Interviewer: The target is the ATP synthase F1 complex delta/epsilon subunit N-terminal domain-containing protein from Candidatus Beckwithbacteria.

Target sequence: MAEDKSKLHLIIVDPDKIIYEGDALRVFAPGKIAELALLPQHTPLYSELTAGTIKVEEVSGGNQEFKIDGGVAKIQNNELHILIGF

Starting binder: EEEEEEEELYLKQLEKIAKIMLDLMFDKLGLKLDSDADVNLEKDKDTLARVTFKDKNGKEYKVEARAKTKKERAKKFNRKLIKLFKKIWKKQ

Structure prediction before any mutation:
Amino acid sequence: MAEDKSKLHLIIVDPDKIIYEGDALRVFAPGKIAELALLPQHTPLYSELTAGTIKVEEVSGGNQEFKIDGGVAKIQNNELHILIGF
Amino acid sequence: EEEEEEEELYLKQLEKIAKIMLDLMFDKLGLKLDSDADVNLEKDKDTLARVTFKDKNGKEYKVEARAKTKKERAKKFNRKLIKLFKKIWKKQ
């Protein structure tokens, strides 16, 4: 069984709902110091997010943007979890 | 009939959200799960959800919610959980 190391599995949630779930080639998120570029095979990272826009480059070739007021993100083992709306 | 299936799906989403919140906050806040995230339903299975955990200093925390339906219970639980995480976060 081959794991696809060329993509991230992204889940964006708030406490009440799943806002987005899908596979991405690259995700940009508004970090406290600078914009984060989150790619497949990224080393484990936990970061606070500020107000701004999460930008998602989907495996399908599409793009999604999510405007947020802040949050937290964790990337590990090609999974990216983002919690917002709290 | 259709409402029942949609409600069960939404309940599963709320539970997935709870797991993600716990995962994100373990490393940030230095929390350890003291026991299984334990949906111990005493009398009528649908009435109580509870999780307990400890911080790195051994202080114990408990989040419980009780409601008439599983969906309302899960929503209340997630709201209480995030509220507690925010409080712990501000103390650090």

Designer: Every structure and binding outcome here is a computed prediction, and none has been tested by experiment.

Interviewer: The first step changes Q to M at position 13 and I to W at position 17, both in the binder's first helix. What happens?

Designer: Predicted affinity decreases sharply. The binder's Q13 rests against target I18, and its I17 nestles among target V13, P15, K17 and I18. After the changes, the binder cannot be placed reliably, so there are no new contacts to read. Tryptophan may be too bulky here, but the two effects cannot be separated. The starting design stays the running best.

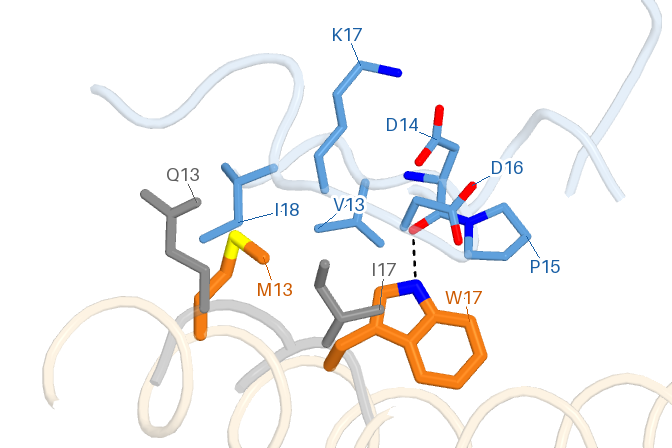
Binder changes I to W at position 17 and Q to M at position 13 near target V13, P15, K17 and I18, with old side chains gray, new ones orange and target residues blue. Throughout, dashed lines are the polar contacts of just the one model drawn; the description keeps to bonds found in a majority of the models.

Interviewer: What about Y to K at position 10 with D to S at position 27, in the same helix?

Designer: The pair is predicted to improve binding, and both changes enter the running best. The binder's K10 keeps the hydrogen bond that tyrosine makes to the backbone of target D16. Its S27 trades a salt bridge with target K74 for a hydrogen bond and close contact, and also touches target Y46. Lysine may suit the acidic D16, and little serine may fit more snugly than aspartate, but neither can claim the gain alone.

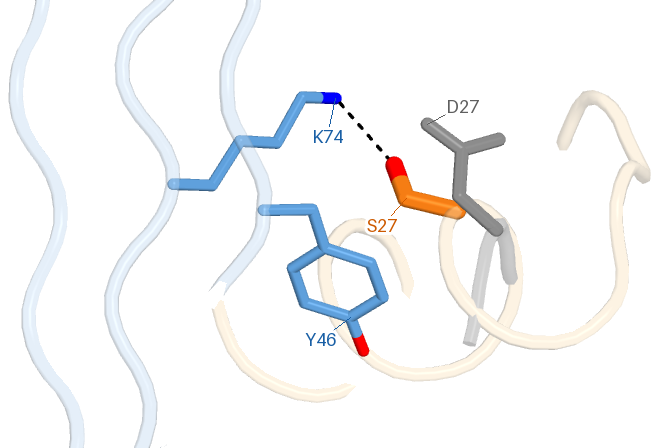
The binder's D to S at position 27, beside target Y46 and K74.

Interviewer: And Q to E at position 13, with R to K at position 79 in the second helix?

Designer: Predicted affinity is about the same, so neither is kept. The binder's E13 still touches target I18, now hydrogen bonds to its backbone, and reaches target K17. Position 79 has no lasting contact in either design. The added contacts bring no evident benefit.

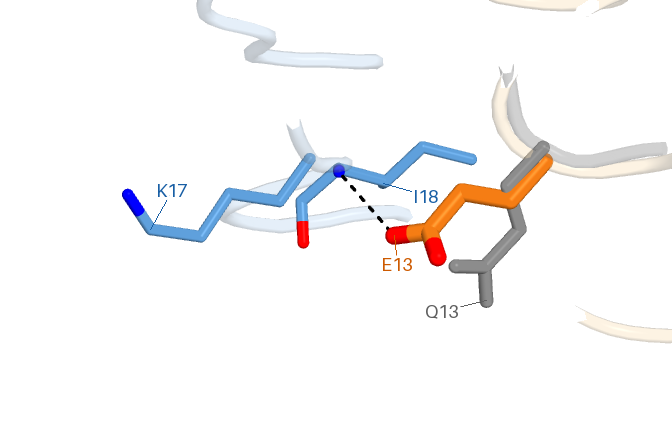
The binder's Q to E at position 13, beside target K17 and I18.

Interviewer: How does I to L at position 17 fare on its own?

Designer: It is predicted to weaken binding, and isoleucine stays. In the running best, the binder's I17 touches target V13, P15, D16, K17 and I18, whereas leucine reaches only V13 and D16. Binder K16 picks up target I18, but binder K10 and N78 lose their hydrogen bonds to the target backbone, and binder K28 leaves target Y46. The two side chains are the same size, so where they branch probably matters.

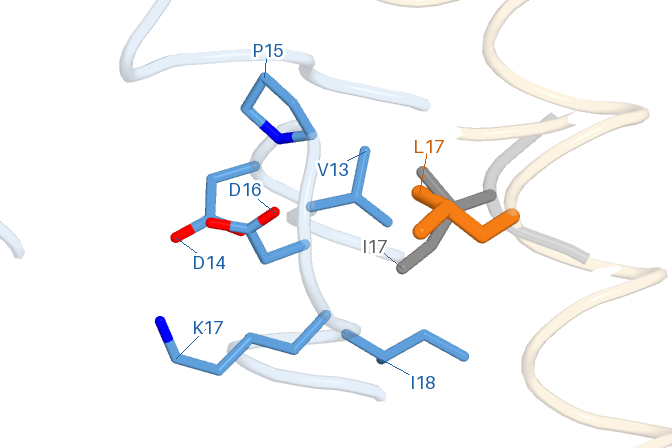
The binder's I to L at position 17, near target V13 and the stretch from D14 to I18.

Interviewer: Further along that helix, what does D to P at position 23 do?

Designer: This design is predicted to bind more weakly and is dropped. The binder's D23 forms a salt bridge with target K74, while proline makes no stable contact. Proline also lacks the backbone hydrogen that a helix relies on, so distortion may add to the cost. A new salt bridge between binder K28 and target E48 does not make up for it.

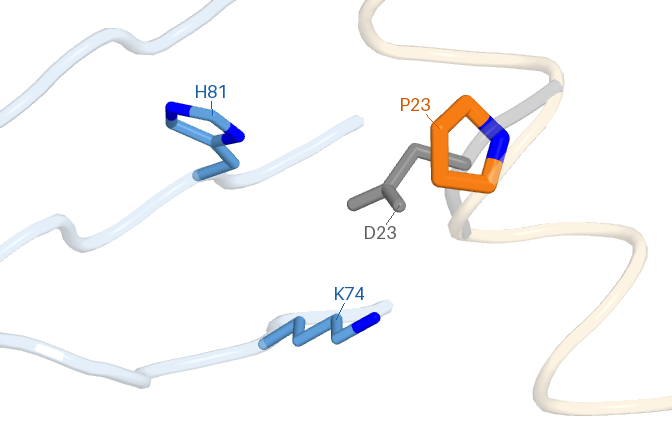
The binder's D to P at position 23, near target K74 and H81.

Interviewer: Next is W to M at position 89, near the end of the second helix.

Designer: Predicted affinity increases greatly, and M89 joins the running best. The tryptophan lies against target Y46, E48 and V72 and hydrogen bonds to E48. Methionine keeps touching E48 and V72, gives up Y46 and the hydrogen bond, and reaches target F86, which binder F85 no longer touches. Binder K28 gains a salt bridge with target E48. A flexible chain plausibly fits this patch better than a rigid double ring, and may leave E48 freer to pair with the lysine.

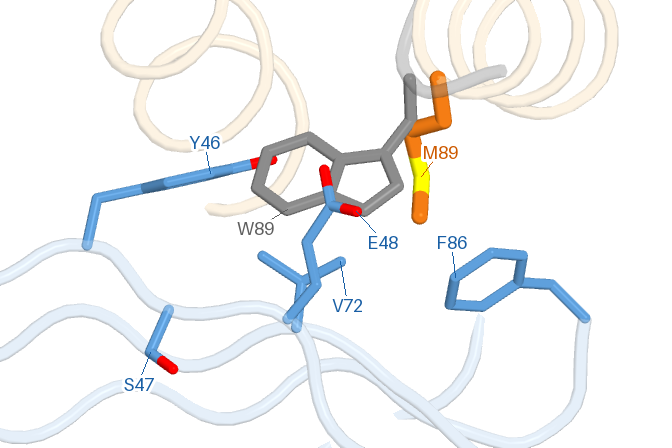
The binder's W to M at position 89, among target Y46, E48, V72 and F86.

Interviewer: What follows from M to N at position 21 together with F to K at position 85?

Designer: They are predicted to impair binding severely, and both are discarded. The binder's M21 covers target P15 and L83, and its F85 covers target V72 and L83. With asparagine and lysine there, no trustworthy bound arrangement emerges. Polar and charged groups probably suit this hydrophobic surface poorly, though either change could be mainly responsible.

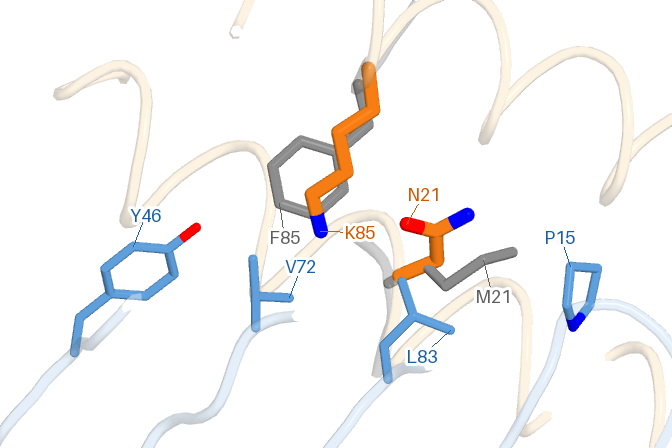
The binder's F to K at position 85 and M to N at position 21, near target P15, Y46, V72 and L83.

Interviewer: Take M to A at position 21, with A to S at position 49 in the binder's second strand.

Designer: Predicted affinity decreases, so the running best stands. Alanine loses target P15 and only grazes target L83. Binder I17 also slips off target I18, and binder N78 loses its hydrogen bond to the backbone of target P15. Position 49 makes no persistent contact either way. Space left by the methionine is the likelier cause, although the serine could affect the fold.

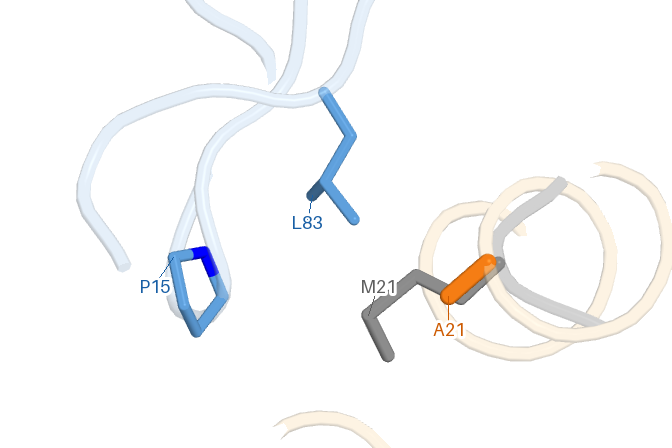
The binder's M to A at position 21, facing target P15 and L83.

Interviewer: And M to A at position 21 paired with A to N at position 18, also in the first helix?

Designer: This combination is also predicted to weaken binding and is set aside. Position 18 does not engage the target before or after, and A21 again hardly reaches target L83. Binder L24 gains target Y46 and A73, without rescuing the design. A loss with two different partners suggests that position 21 needs a long hydrophobic side chain.

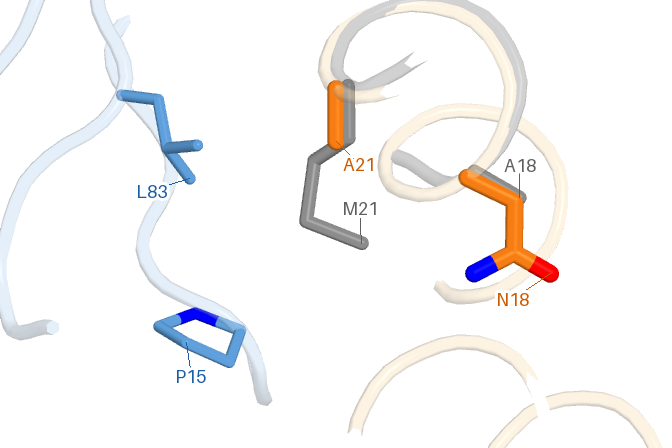
The binder's M to A at position 21 and A to N at position 18, with target P15 and L83.

Interviewer: What about L to V at position 24 and F to M at position 85, one in each helix?

Designer: Together they are predicted to impair binding, and neither is carried forward. The binder's L24 meets target V72, K74 and L83, while the shorter valine meets Y46 and V72. Its M85 keeps target V72 and adds Y46 and F86, but it too leaves L83. Binder S27 loses its hydrogen bond to target K74. Poorer cover of L83 may be the problem, even though binder I82 now reaches it.

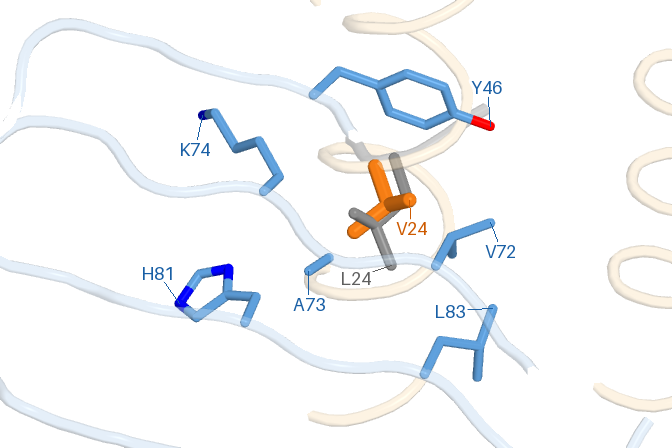
The binder's L to V at position 24, near target Y46, V72, K74 and L83.

Interviewer: How about E to K at position 8, early in the first helix, with I to M at position 82 in the second?

Designer: Predicted binding is essentially unchanged, and so is the running best. Position 8 has no regular target contact with either charge. The binder's I82 touches target P15 and F86, and methionine extends that to L83 and G85. Meanwhile binder I17 loses target D16, so gains and losses may offset each other.

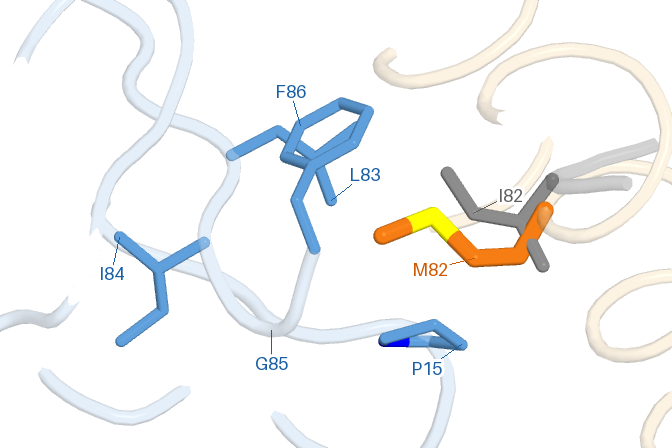
The binder's I to M at position 82, near target P15, L83, G85 and F86.

Interviewer: Now T to N at position 47, in a binder loop, and N to H at position 78, in the second helix?

Designer: The binder is predicted to bind more weakly, so both are left behind. Position 47 holds no contact before or after, and H78 preserves asparagine's hydrogen bond to the backbone of target P15. Elsewhere, binder L14 loses target D16, binder I82 loses target F86, and binder F85 shifts from target V72 to F86. The larger ring might nudge the helices, but the contacts do not settle the cause.

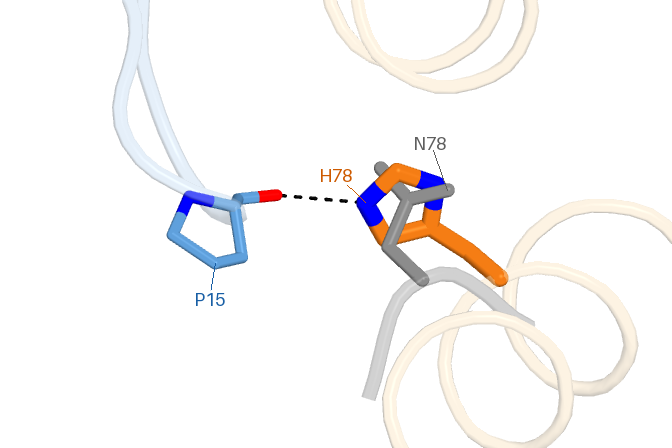
The binder's N to H at position 78, beside target P15.

Interviewer: What comes of L to K at position 9 and K to E at position 87, one in each helix?

Designer: Predicted affinity holds roughly steady, and they are not adopted. Neither position has a sustained contact with the target, before or after, which probably explains why the altered charges matter so little.

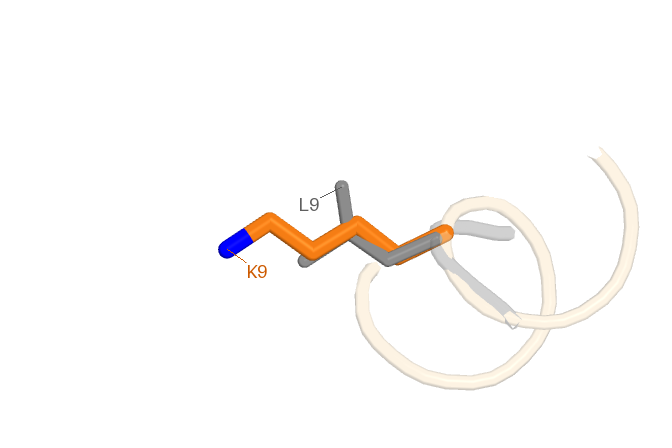
The binder's L to K at position 9, with no target residue close enough to draw.

Interviewer: And I to M at position 82 by itself?

Designer: It makes no appreciable difference to predicted binding, so isoleucine remains. Methionine again adds target L83 and G85 to P15 and F86, while binder I17 again loses target D16. The site appears to accept either hydrophobic side chain, with no reward for longer reach.

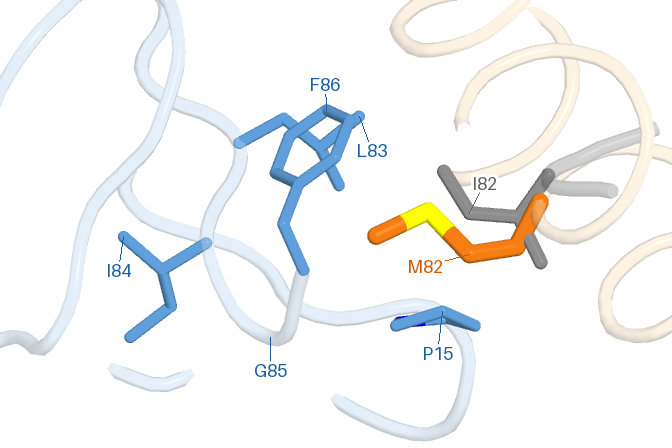
The binder's I to M at position 82, shown with target P15, L83, G85 and F86.

Interviewer: What does I to F at position 17 do?

Designer: It is predicted to weaken binding drastically and is not kept. The ring retains target V13 and P15 and reaches D14 and L83, but abandons D16, K17 and I18. Binder K10 loses its hydrogen bond to the backbone of target D16, and binder M21 loses target P15. Taken with the leucine and tryptophan designs, this suggests a site that fits isoleucine's shape closely.

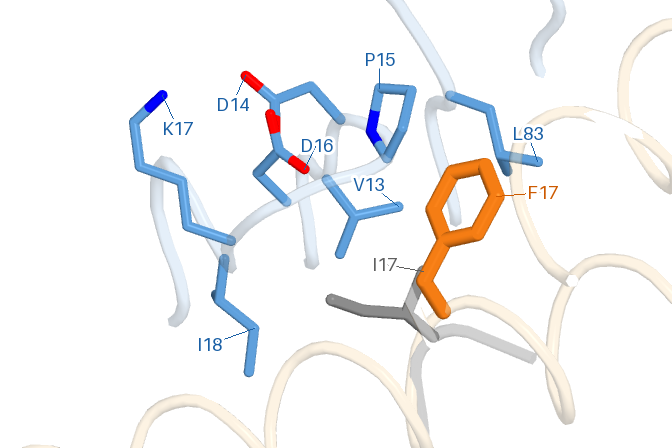
The binder's I to F at position 17, near target V13, the stretch from D14 to I18, and L83.

Interviewer: Consider I to L at position 20 with L to F at position 24, both in the first helix.

Designer: Predicted affinity decreases, and the running best is retained. The binder's L20 touches target I11, V13 and H81, just as isoleucine does. Its F24 keeps target V72, K74 and L83 and spreads onto Y46, A73, H81 and I82. The wider contact does not explain a loss, though the ring could be crowding the site.

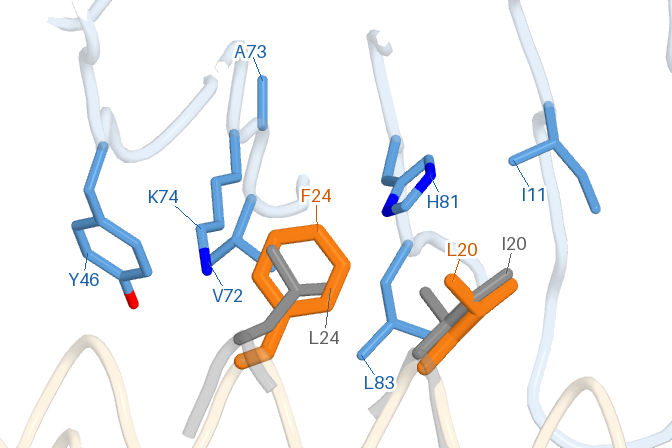
The binder's L to F at position 24 and I to L at position 20, near target I11, Y46, V72, K74, H81 and L83.

Interviewer: And I to L at position 20 alone?

Designer: Predicted binding stays about level, so it is not taken up. Leucine again meets target I11, V13 and H81, while binder Q13 and D23 lose close contact with target I18 and K74, respectively. Since this change is tolerated, the previous step's loss points to F24.

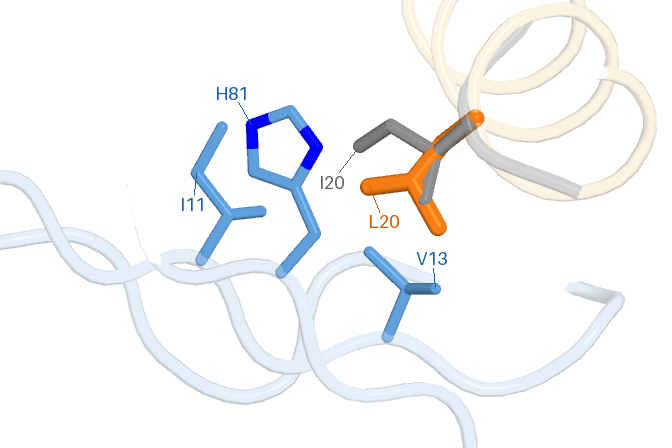
The binder's I to L at position 20, facing target I11, V13 and H81.

Interviewer: Which design comes out best overall?

Designer: The one carrying Y to K at position 10, D to S at position 27 and W to M at position 89. It is predicted to bind far more tightly than the start, with a confidently modelled interface.

Final binder: EEEEEEEELKLKQLEKIAKIMLDLMFSKLGLKLDSDADVNLEKDKDTLARVTFKDKNGKEYKVEARAKTKKERAKKFNRKLIKLFKKIMKKQ

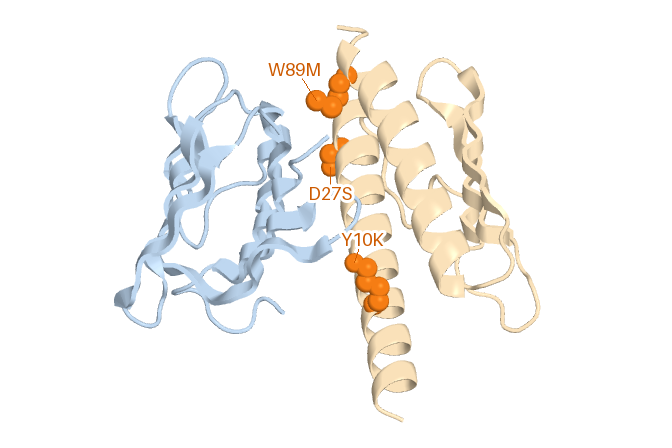
The whole final complex, with the target pale blue, the binder pale orange and side chains that differ from the start as orange spheres.

Interviewer: So what does this target want from a binder?

Designer: The predictions favor well-fitted hydrophobic side chains from two helices. On the binder, that means isoleucine at 17 against target V13 and P15 through I18, isoleucine or leucine at 20, and isoleucine or methionine at 82. Binder M21, L24 and F85 together cover target P15, V72 and L83. Methionine at 89, beside target E48, V72 and F86, is strongly favored over tryptophan.

Around these, the best model has polar partners: binder K10 with target D16, binder K16 with target E21, binder D23 and S27 with target K74, binder K28 with target E48, and binder N78 with the backbone of target P15.

The predictions argue against leucine or aromatic rings at 17, proline at 23, and probably phenylalanine at 24 or small or polar replacements in the hydrophobic center. They favor a close fit, and touching more target residues is not enough to provide one.